User: This site asks a binder to solve two problems at once. The target shows strands whose backbone can pair with a neighboring strand, and they carry the aromatic residues Y103, Y108 and W126. Acidic residues crowd around them: E106, E107, E121, D128, E136 and E140. A binder has to cover the rings without leaving those charges unanswered. The target is a YkgJ family cysteine cluster protein from Spirochaetaceae.
Target sequence: MNTDKIIALYRELLTEVSGEADRLNKLYDEYMVCRKGCADCCTDLSVLPLEWYALNQARENEAPVHIPEKNDPGRCSMLVNDSCLLYPFRPLICRTHGLPLLYMIEEYNLEGQRSNQDEPEWQISWCDLNFTEVTEETMEDLFDPEDVLNMEEWNTRLKSLNQDFLECEEGKPFIGQKRIPIAKIFA
The binder is a 68-residue minibinder, and this version is the first baseline.
Starting binder: MRELVGDGYVLYFVRSPDGEPFVVRVPEGVNLRTQRVRSRRPNVTVTVLGVTDDPAEAERILEAVRAQ

Predicted structure:
Amino acid sequence: MNTDKIIALYRELLTEVSGEADRLNKLYDEYMVCRKGCADCCTDLSVLPLEWYALNQARENEAPVHIPEKNDPGRCSMLVNDSCLLYPFRPLICRTHGLPLLYMIEEYNLEGQRSNQDEPEWQISWCDLNFTEVTEETMEDLFDPEDVLNMEEWNTRLKSLNQDFLECEEGKPFIGQKRIPIAKIFA
Amino acid sequence: MRELVGDGYVLYFVRSPDGEPFVVRVPEGVNLRTQRVRSRRPNVTVTVLGVTDDPAEAERILEAVRAQ
């Protein structure tokens, strides 16, 4: 599979995530305070090679972006005035902003031994600014399995595409790199 | 420890108020500093000692945590 096909599949994945996020934002509208311009969840992060490559391609082709000389530690370098410079091209994780995320908890001791391997625990998390007026009893009745973002499923699809990318000519220079700081897009 | 990071996962080095440090491996997108959690266990507040998705940084954080 060539790089252009993989990028197209990656963008389709992002569209699927955004479509589901839009549905959930409507479903939970009365509980949500998140909106464009809220940057509390935009921390300094790194992305997979596929994600980095797609962001860099978008920057070169679509977005005339100036680079701030000062980066605030712990905040994403793409933020200017609490707005993302590459918002239409956000990685998958950035599209889940504020919504309930379903994932499996894995706990390890400091020796790297898994302490809950026989009984995996699923958890749902959400931004602490959202759902603040909901009682614990009501909270237990919220979040049907269909109405949360299953990060295990989304991330598995993303990792599969990234592996396919690393096997392509354009991806081979990234072999051995697990993640790339998003700030490097402007370096 | 370095084998646990990458591929869309992040390590949180944490401590409960009366416990020993441990590590939580979560998917990218989960932020234990800014997110609330619903689980079947009692809600336990943890202090975040370090966060990383990088293998070399994970080893550095581990060494710092063990020195305490």
How does the binder sit, and how firm is the evidence?

Advisor: Binder strand 2 (residues 21 to 27) runs along target residues Y103 to Y108, and strand 3 (35 to 38) lies against Q123 to W126. The loop between them, 28 to 34, reaches toward I93, T43 and R179. All of these structures and their effects on binding are computed estimates, and no experiment has tested them.

User: Take P21R+Q35R first. Binder P21, at the start of strand 2, packs against target L110. Binder Q35, opening strand 3, hydrogen-bonds S125 and lies on S125 and W126. What does the double mutant do?

Advisor: Its predicted affinity is lower, so the baseline stays. R21 hardly meets L110. R35 gains side-chain hydrogen bonds to the backbone of L99 and S125 and also covers L101. Elsewhere, binder D7 loses its backbone hydrogen bond to K159, E28 leaves I93, and R38 no longer reaches the backbone of M139. Those losses may outweigh what R35 gains, though the pair can't be split into separate effects.

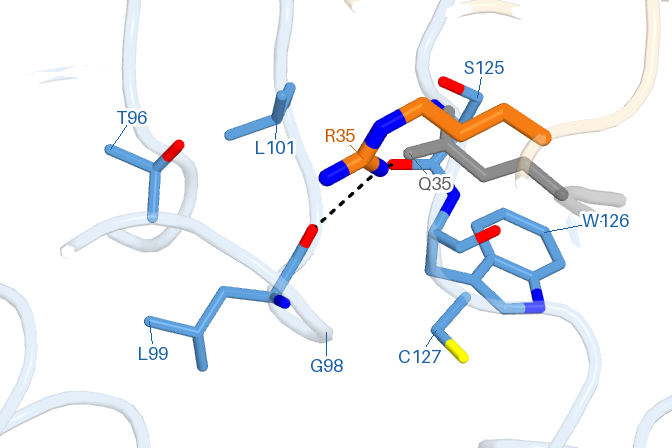
Close-up of Q35R in the binder, with the old side chain in gray, the new one in orange and target residues including L99, L101, S125 and W126 in blue. The close-ups each come from a single predicted structure, whose polar contacts are dashed; some don't hold up in repeat predictions, and the text doesn't count them.

User: Now E28D+Q35R, again on the starting design. Binder E28, in the loop after strand 2, packs on I93 and forms a salt bridge with R179. Does a shorter acid serve as well there?

Advisor: Predicted affinity comes out lower for this mutant too, and the baseline is unchanged. D28 keeps the salt bridge to R179 but loses I93, plausibly because its side chain is shorter. R35 hydrogen-bonds S125 and the backbone of H97, L99 and S125. Binder D53 loses its bond to S46. The two edits come together, so neither can be blamed alone.

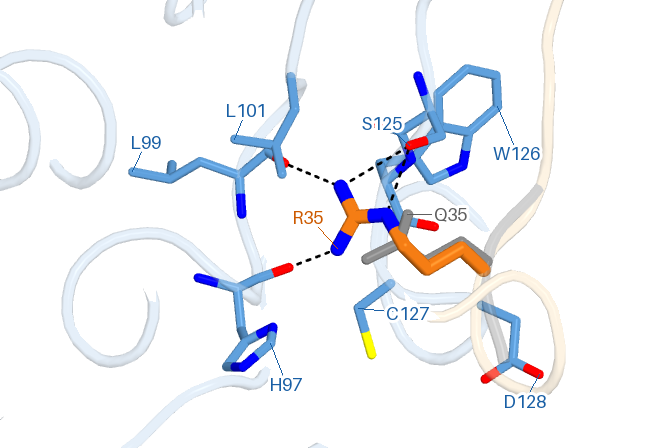
Close-up of Q35R in the E28D+Q35R mutant, beside target residues H97, L99, L101, S125 and W126.

User: What about G29N+N31D, in the same loop? Binder G29 only grazes I93 and L101, and N31 only grazes T43.

Advisor: Here predicted affinity is higher, and this mutant becomes the baseline. N29 now packs on L92 and I93 and hydrogen-bonds N155, while D31 hydrogen-bonds T43. Next to them, the backbone of E28 bonds to N155. The interface does give up D7's bond to K159 and R38's bond to the backbone of E140. A likely reason for the gain is that polar side chains now engage polar target groups the loop had barely touched. Which edit matters more is unknown.

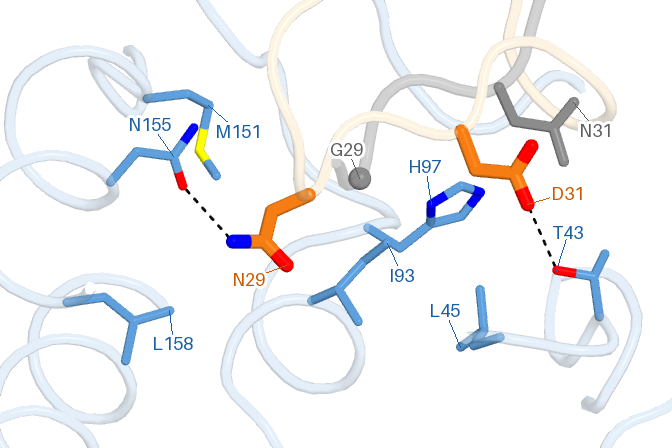
Close-up of G29N and N31D in the binder loop, near target residues T43, I93, M151 and N155.

User: With D31 in the baseline, consider G6S+D31L. Binder G6 sits in an early loop with no steady target contact, and D31 holds its hydrogen bond to T43. Could a greasy side chain replace the acid?

Advisor: Predicted affinity is much lower, and the model finds no placement it trusts, so the baseline holds. There are no reliable new contacts to read. One inference is that leucine's side chain cannot form the hydrogen bond that D31 makes with T43, but G6S may contribute as well.

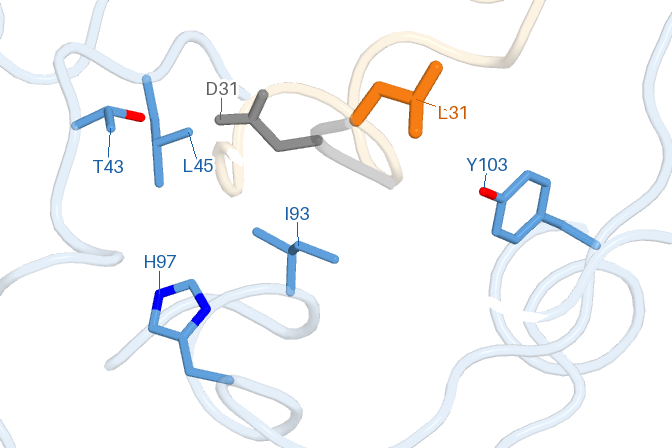
Close-up of D31L in the binder, near target residues T43, L45, I93 and H97.

User: R25N+T34L touches two busier positions. Binder R25, mid-strand 2, pairs its backbone with E106, forms a salt bridge with that same residue and lies on Y108. Binder T34 hydrogen-bonds H97, packs on C41 and pairs its backbone with D128.

Advisor: The model loses confidence in the binding pose altogether, and predicted affinity is much lower. The baseline stays. Asparagine has no charge to offer E106, which may be part of the problem, but the two edits were not separated.

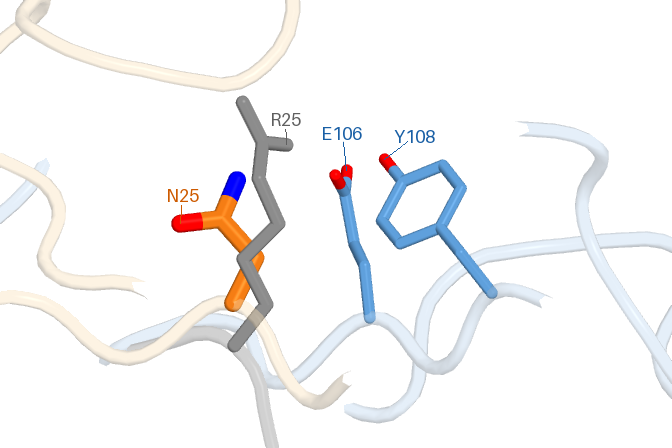
Close-up of R25N in the binder, near target residues E106 and Y108.

User: Next is V30T+R41E. Binder V30, in the loop, packs on Y103 and M151, and R41, past strand 3, forms a salt bridge with E107.

Advisor: This mutant falls well short of the baseline, with much lower predicted affinity. T30 still touches Y103 but not M151, and E41 has no steady partner. Contacts from binder V26 to Y103, N29 to L92 and T34 to H97 disappear too. Glutamate has the same charge as E107, so that salt bridge cannot form, which is a probable contributor.

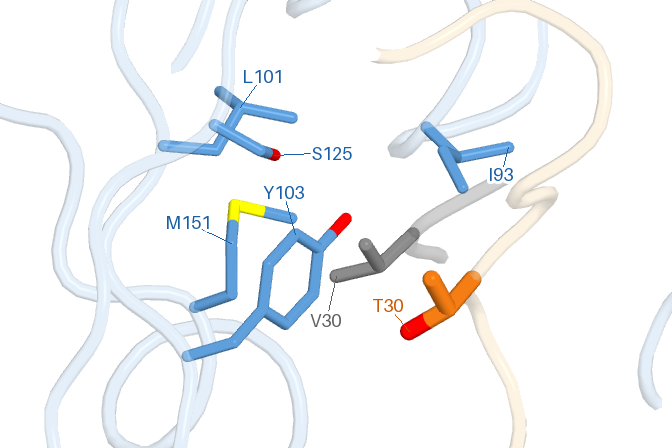
Close-up of V30T in the binder, near target residues L101, Y103 and M151.

User: And V23E+R36K? Binder V23 pairs its backbone with Y108 and packs on that ring. Binder R36 pairs with W126 and packs on W126 and D128.

Advisor: Predicted affinity is lower, so the baseline is kept. K36 preserves every contact listed for R36. E23 keeps its pairing with Y108 and adds contact with L110. Around them, M1 leaves L110, R25 leaves Y108, and R38 trades its bond to the backbone of M139 for packing on that residue. A charged side chain may suit the surface of Y108 and L110 less well than valine does, but the contacts do not settle the matter.

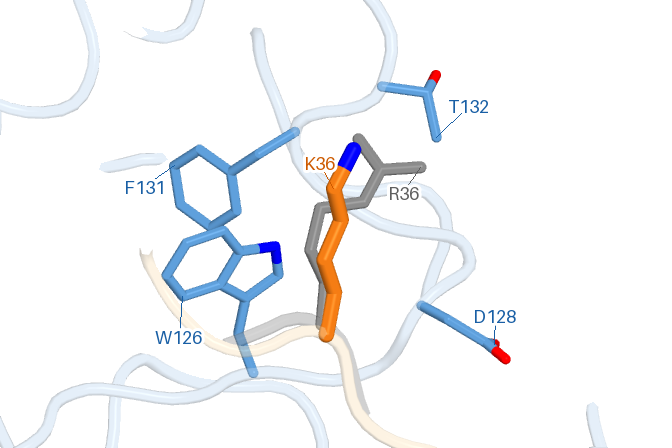
Close-up of R36K in the binder, near target residues W126, D128, F131 and T132.

User: F22Y+R33A pairs a small change with a large one. Binder F22, in strand 2, packs on E107. Binder R33, in the loop, hydrogen-bonds T43 and forms a salt bridge with D44.

Advisor: Much lower predicted affinity again, with no dependable pose, and the baseline remains. Alanine can neither pair with D44 nor hydrogen-bond T43 through its side chain, which may matter here. The share due to the added hydroxyl of Y22 is unknown.

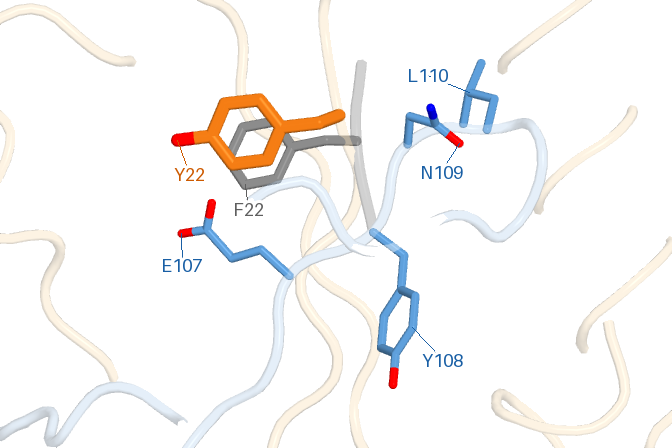
Close-up of F22Y, with the mutant laid onto the earlier design's pose, near target residues E107, Y108, N109 and L110.

User: What does P21V+D31Y do? Binder P21 still packs on L110, and D31 still bonds to T43.

Advisor: It takes predicted affinity much lower, leaving the baseline in place. V21 keeps the L110 contact, while Y31 just grazes D40 and C41. N29 loses L92, and T34 loses both H97 and its backbone pairing with D128. Tyrosine is far bulkier than aspartate and may disturb the loop, though P21V is not ruled out.

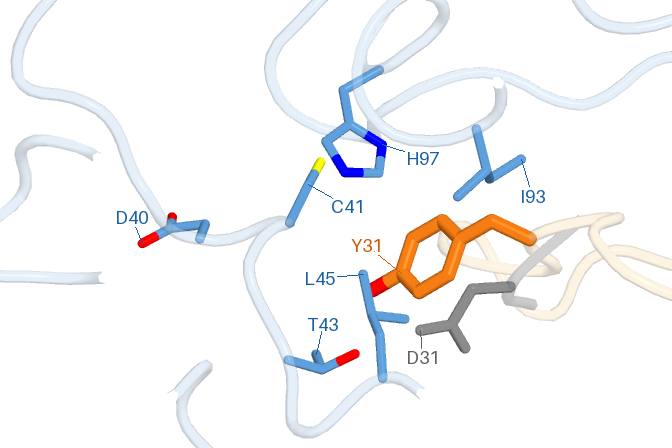
Close-up of D31Y in the binder, near target residues D40, C41, T43, I93 and H97.

User: P21R+Q35R can be asked again, now that N29 and D31 are present. Binder P21 contacts L110 as before. Q35 now hydrogen-bonds S125 and H97, including the backbone of H97, and packs on H97, S125 and W126. Does the new background matter?

Advisor: It does: predicted affinity is higher this time, and the mutant becomes the baseline. R35 hydrogen-bonds S125 and the backbone of H97, L99 and S125, and packs on L101, S125 and W126. R21 barely meets L110. Unlike in the starting design, no contacts are lost elsewhere. That may be why the same pair now helps, but the contacts do not prove it.

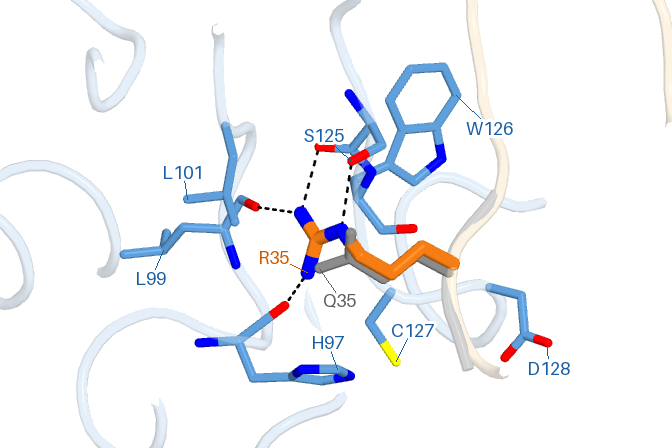
Close-up of Q35R in the binder carrying N29 and D31, near target residues H97, L99, L101, S125 and W126.

User: On this baseline, try V24L+T34E. Binder V24 packs on I105. T34 hydrogen-bonds H97 and pairs its backbone with D128.

Advisor: Predicted affinity drops, and the baseline stands. L24 contacts E107 instead of I105. E34 keeps the D128 pairing but loses H97 and brings its negative charge close to D40, a likely source of repulsion. R38 and S39 gain backbone bonds to Q123, yet R35 loses the backbone of H97 and R38 loses its packing on W126.

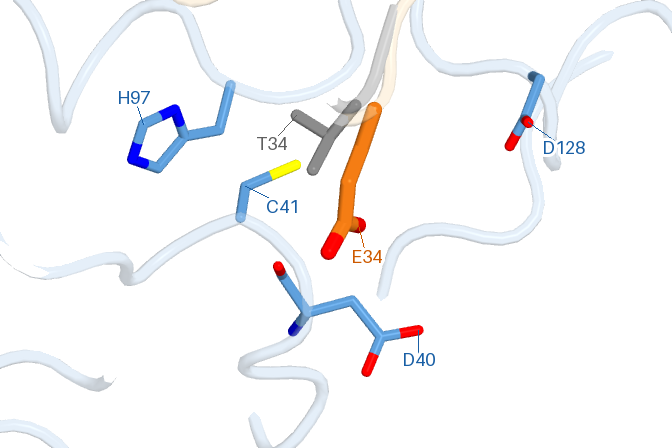
Close-up of T34E in the binder, near target residues D40, C41, H97 and D128.

User: R21K+R38A puts a lightly used position beside a well-used one. Binder R21 barely touches L110. R38, in strand 3, pairs its backbone with I124, packs on W126 and E140, and hydrogen-bonds the backbone of E136.

Advisor: Much lower predicted affinity, so there is no new baseline. K21 behaves like R21. A38 retains I124 and W126 but loses E136 and E140, probably because it is too short to reach them. That points toward position 38 without isolating it.

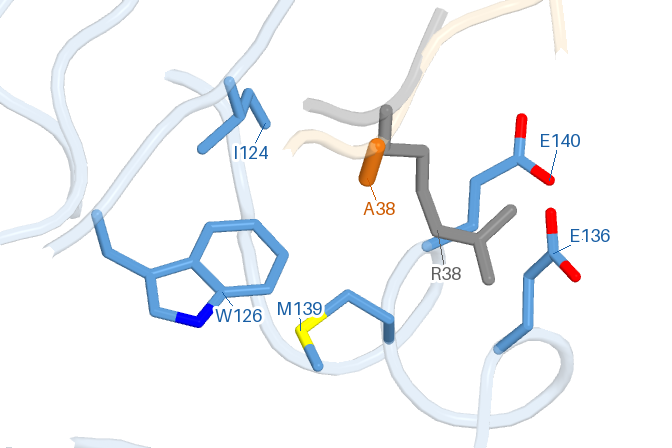
Close-up of R38A in the binder, near target residues I124, W126, E136, M139 and E140.

User: R25L+R35Q removes two positive charges. Binder R25 makes the salt bridge to E106, and R35 makes the hydrogen bonds to H97, L99 and S125.

Advisor: The mutant has lower predicted affinity than the baseline, which remains. L25 keeps its backbone pairing with E106 and its packing on E106 and Y108, but not the salt bridge. Q35 still bonds S125 and gains the backbone of W126, while H97, L99 and L101 are lost. Glutamine is shorter and uncharged, which may explain its smaller reach. The two effects remain mixed.

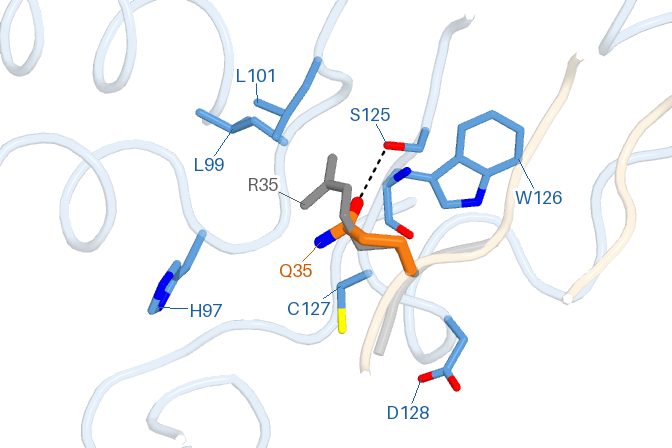
Close-up of R35Q in the binder, near target residues H97, L99, L101, S125 and W126.

User: How about E28Y+R40K? Binder E28 bonds N155 through its backbone and R179 through a salt bridge. R40, after strand 3, has no steady contact.

Advisor: The whole pose shifts and predicted affinity is much lower, so the baseline is retained. Y28 still packs on R179 but cannot form a salt bridge with it, a plausible part of the loss. K40 pairs its backbone with W122 and packs on W122 and I124, and D31 packs on T43. Meanwhile M1 leaves L110, F22 leaves E107 and R25 leaves Y108.

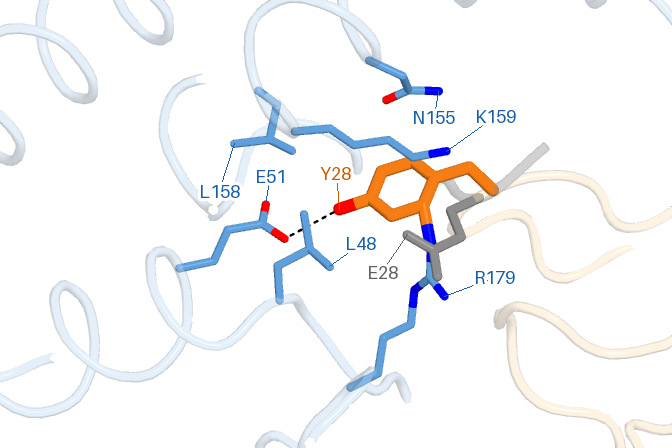
Close-up of E28Y in the binder, near target residues L48, N155, L158, K159 and R179.

User: V37L+P55W enlarges two side chains. Binder V37, in strand 3, packs on Q123, and P55, in the helix, has no steady target contact.

Advisor: Predicted affinity is much lower, and the baseline does not change. L37 packs on I105 instead of Q123, and W55 still touches nothing steadily. R36 gains a salt bridge with D128 and D53 packs on K178, but R36 loses its backbone pairing with W126, and R35 loses its bonds to S125 and the backbone of H97. The larger leucine may disturb the strand, though P55W could also play a part.

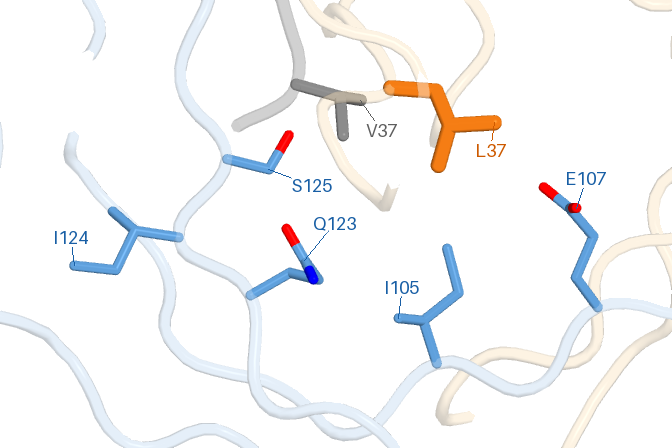
Close-up of V37L in the binder, near target residues I105, E107, Q123, I124 and S125.

User: And R38D+N43Q? Binder R38 has the contacts described above, with I124, W126, E136 and E140. N43, in a loop, only grazes E136.

Advisor: No trustworthy pose emerges, and predicted affinity is much lower. The baseline keeps its place. Aspartate would set a negative charge near E136 and E140, where repulsion is likely, but N43Q was changed at the same time.

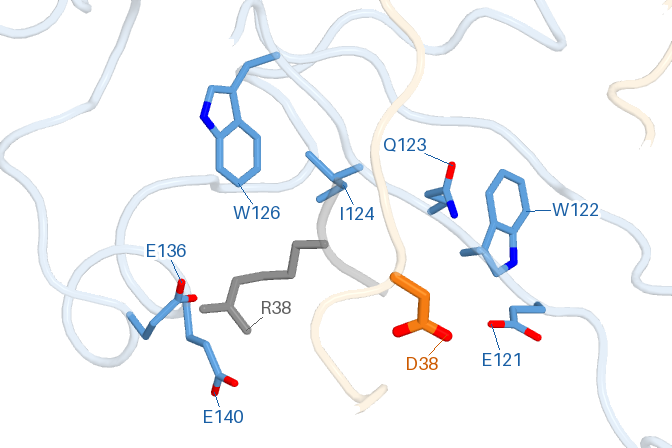
Close-up of R38D, with the mutant laid onto the earlier design's pose, near target residues I124, W126, E136 and E140.

User: Which design is best overall, and what does this target want from a binder?

Advisor: The best is the baseline carrying P21R, G29N, N31D and Q35R. Its predicted affinity is much higher than the starting design's, and its modeled interface is confident.
Final binder: MRELVGDGYVLYFVRSPDGERFVVRVPENVDLRTRRVRSRRPNVTVTVLGVTDDPAEAERILEAVRAQ

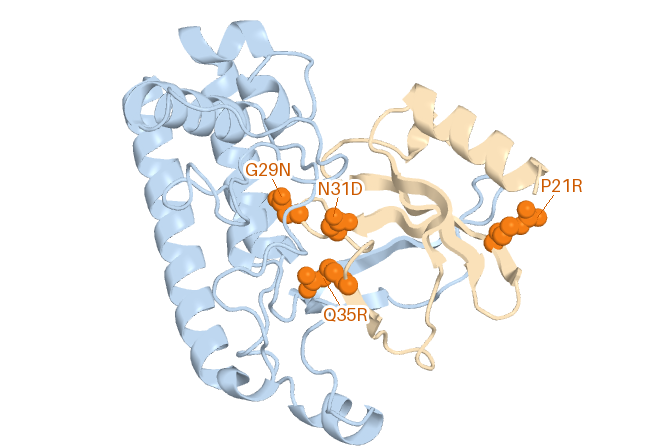
The whole final complex, with the target in pale blue, the binder in pale orange and the side chains that differ from the start as orange spheres.

User: Position by position, what should a designer keep, and what should they avoid?

Advisor: The predictions favor keeping the two strands paired with the target's backbone and compact valines at 23, 24 and 37. Mutants with glutamate at 23 or leucine at 24 or 37 all score lower, each alongside a second edit. V30, which covers Y103 and M151, also looks worth keeping.

Arginine suits the acidic surroundings. R25 faces E106, R41 faces E107, and R38 reaches the helix bearing E136 and E140. Replacing any of them goes with lower or much lower predicted affinity, again in paired edits. R35 offers broad hydrogen bonding around H97, L99 and S125, but its benefit appears only with N29 and D31 present, and always alongside R21. R21 itself makes little contact.

In the loop, E28 answers R179, and neither aspartate nor tyrosine improves on it in the pairs tried. N29 and D31 supply polar contacts to N155 and T43, and leucine or tyrosine at 31 accompanies much lower predictions. A small polar threonine at 34 looks better than leucine or glutamate.

What to avoid, then, is negative charge beside the target's acids, bulk where a valine fits the strand, and the loss of polar loop contacts. An edit that fails on one background also deserves a second look on another, as P21R+Q35R shows.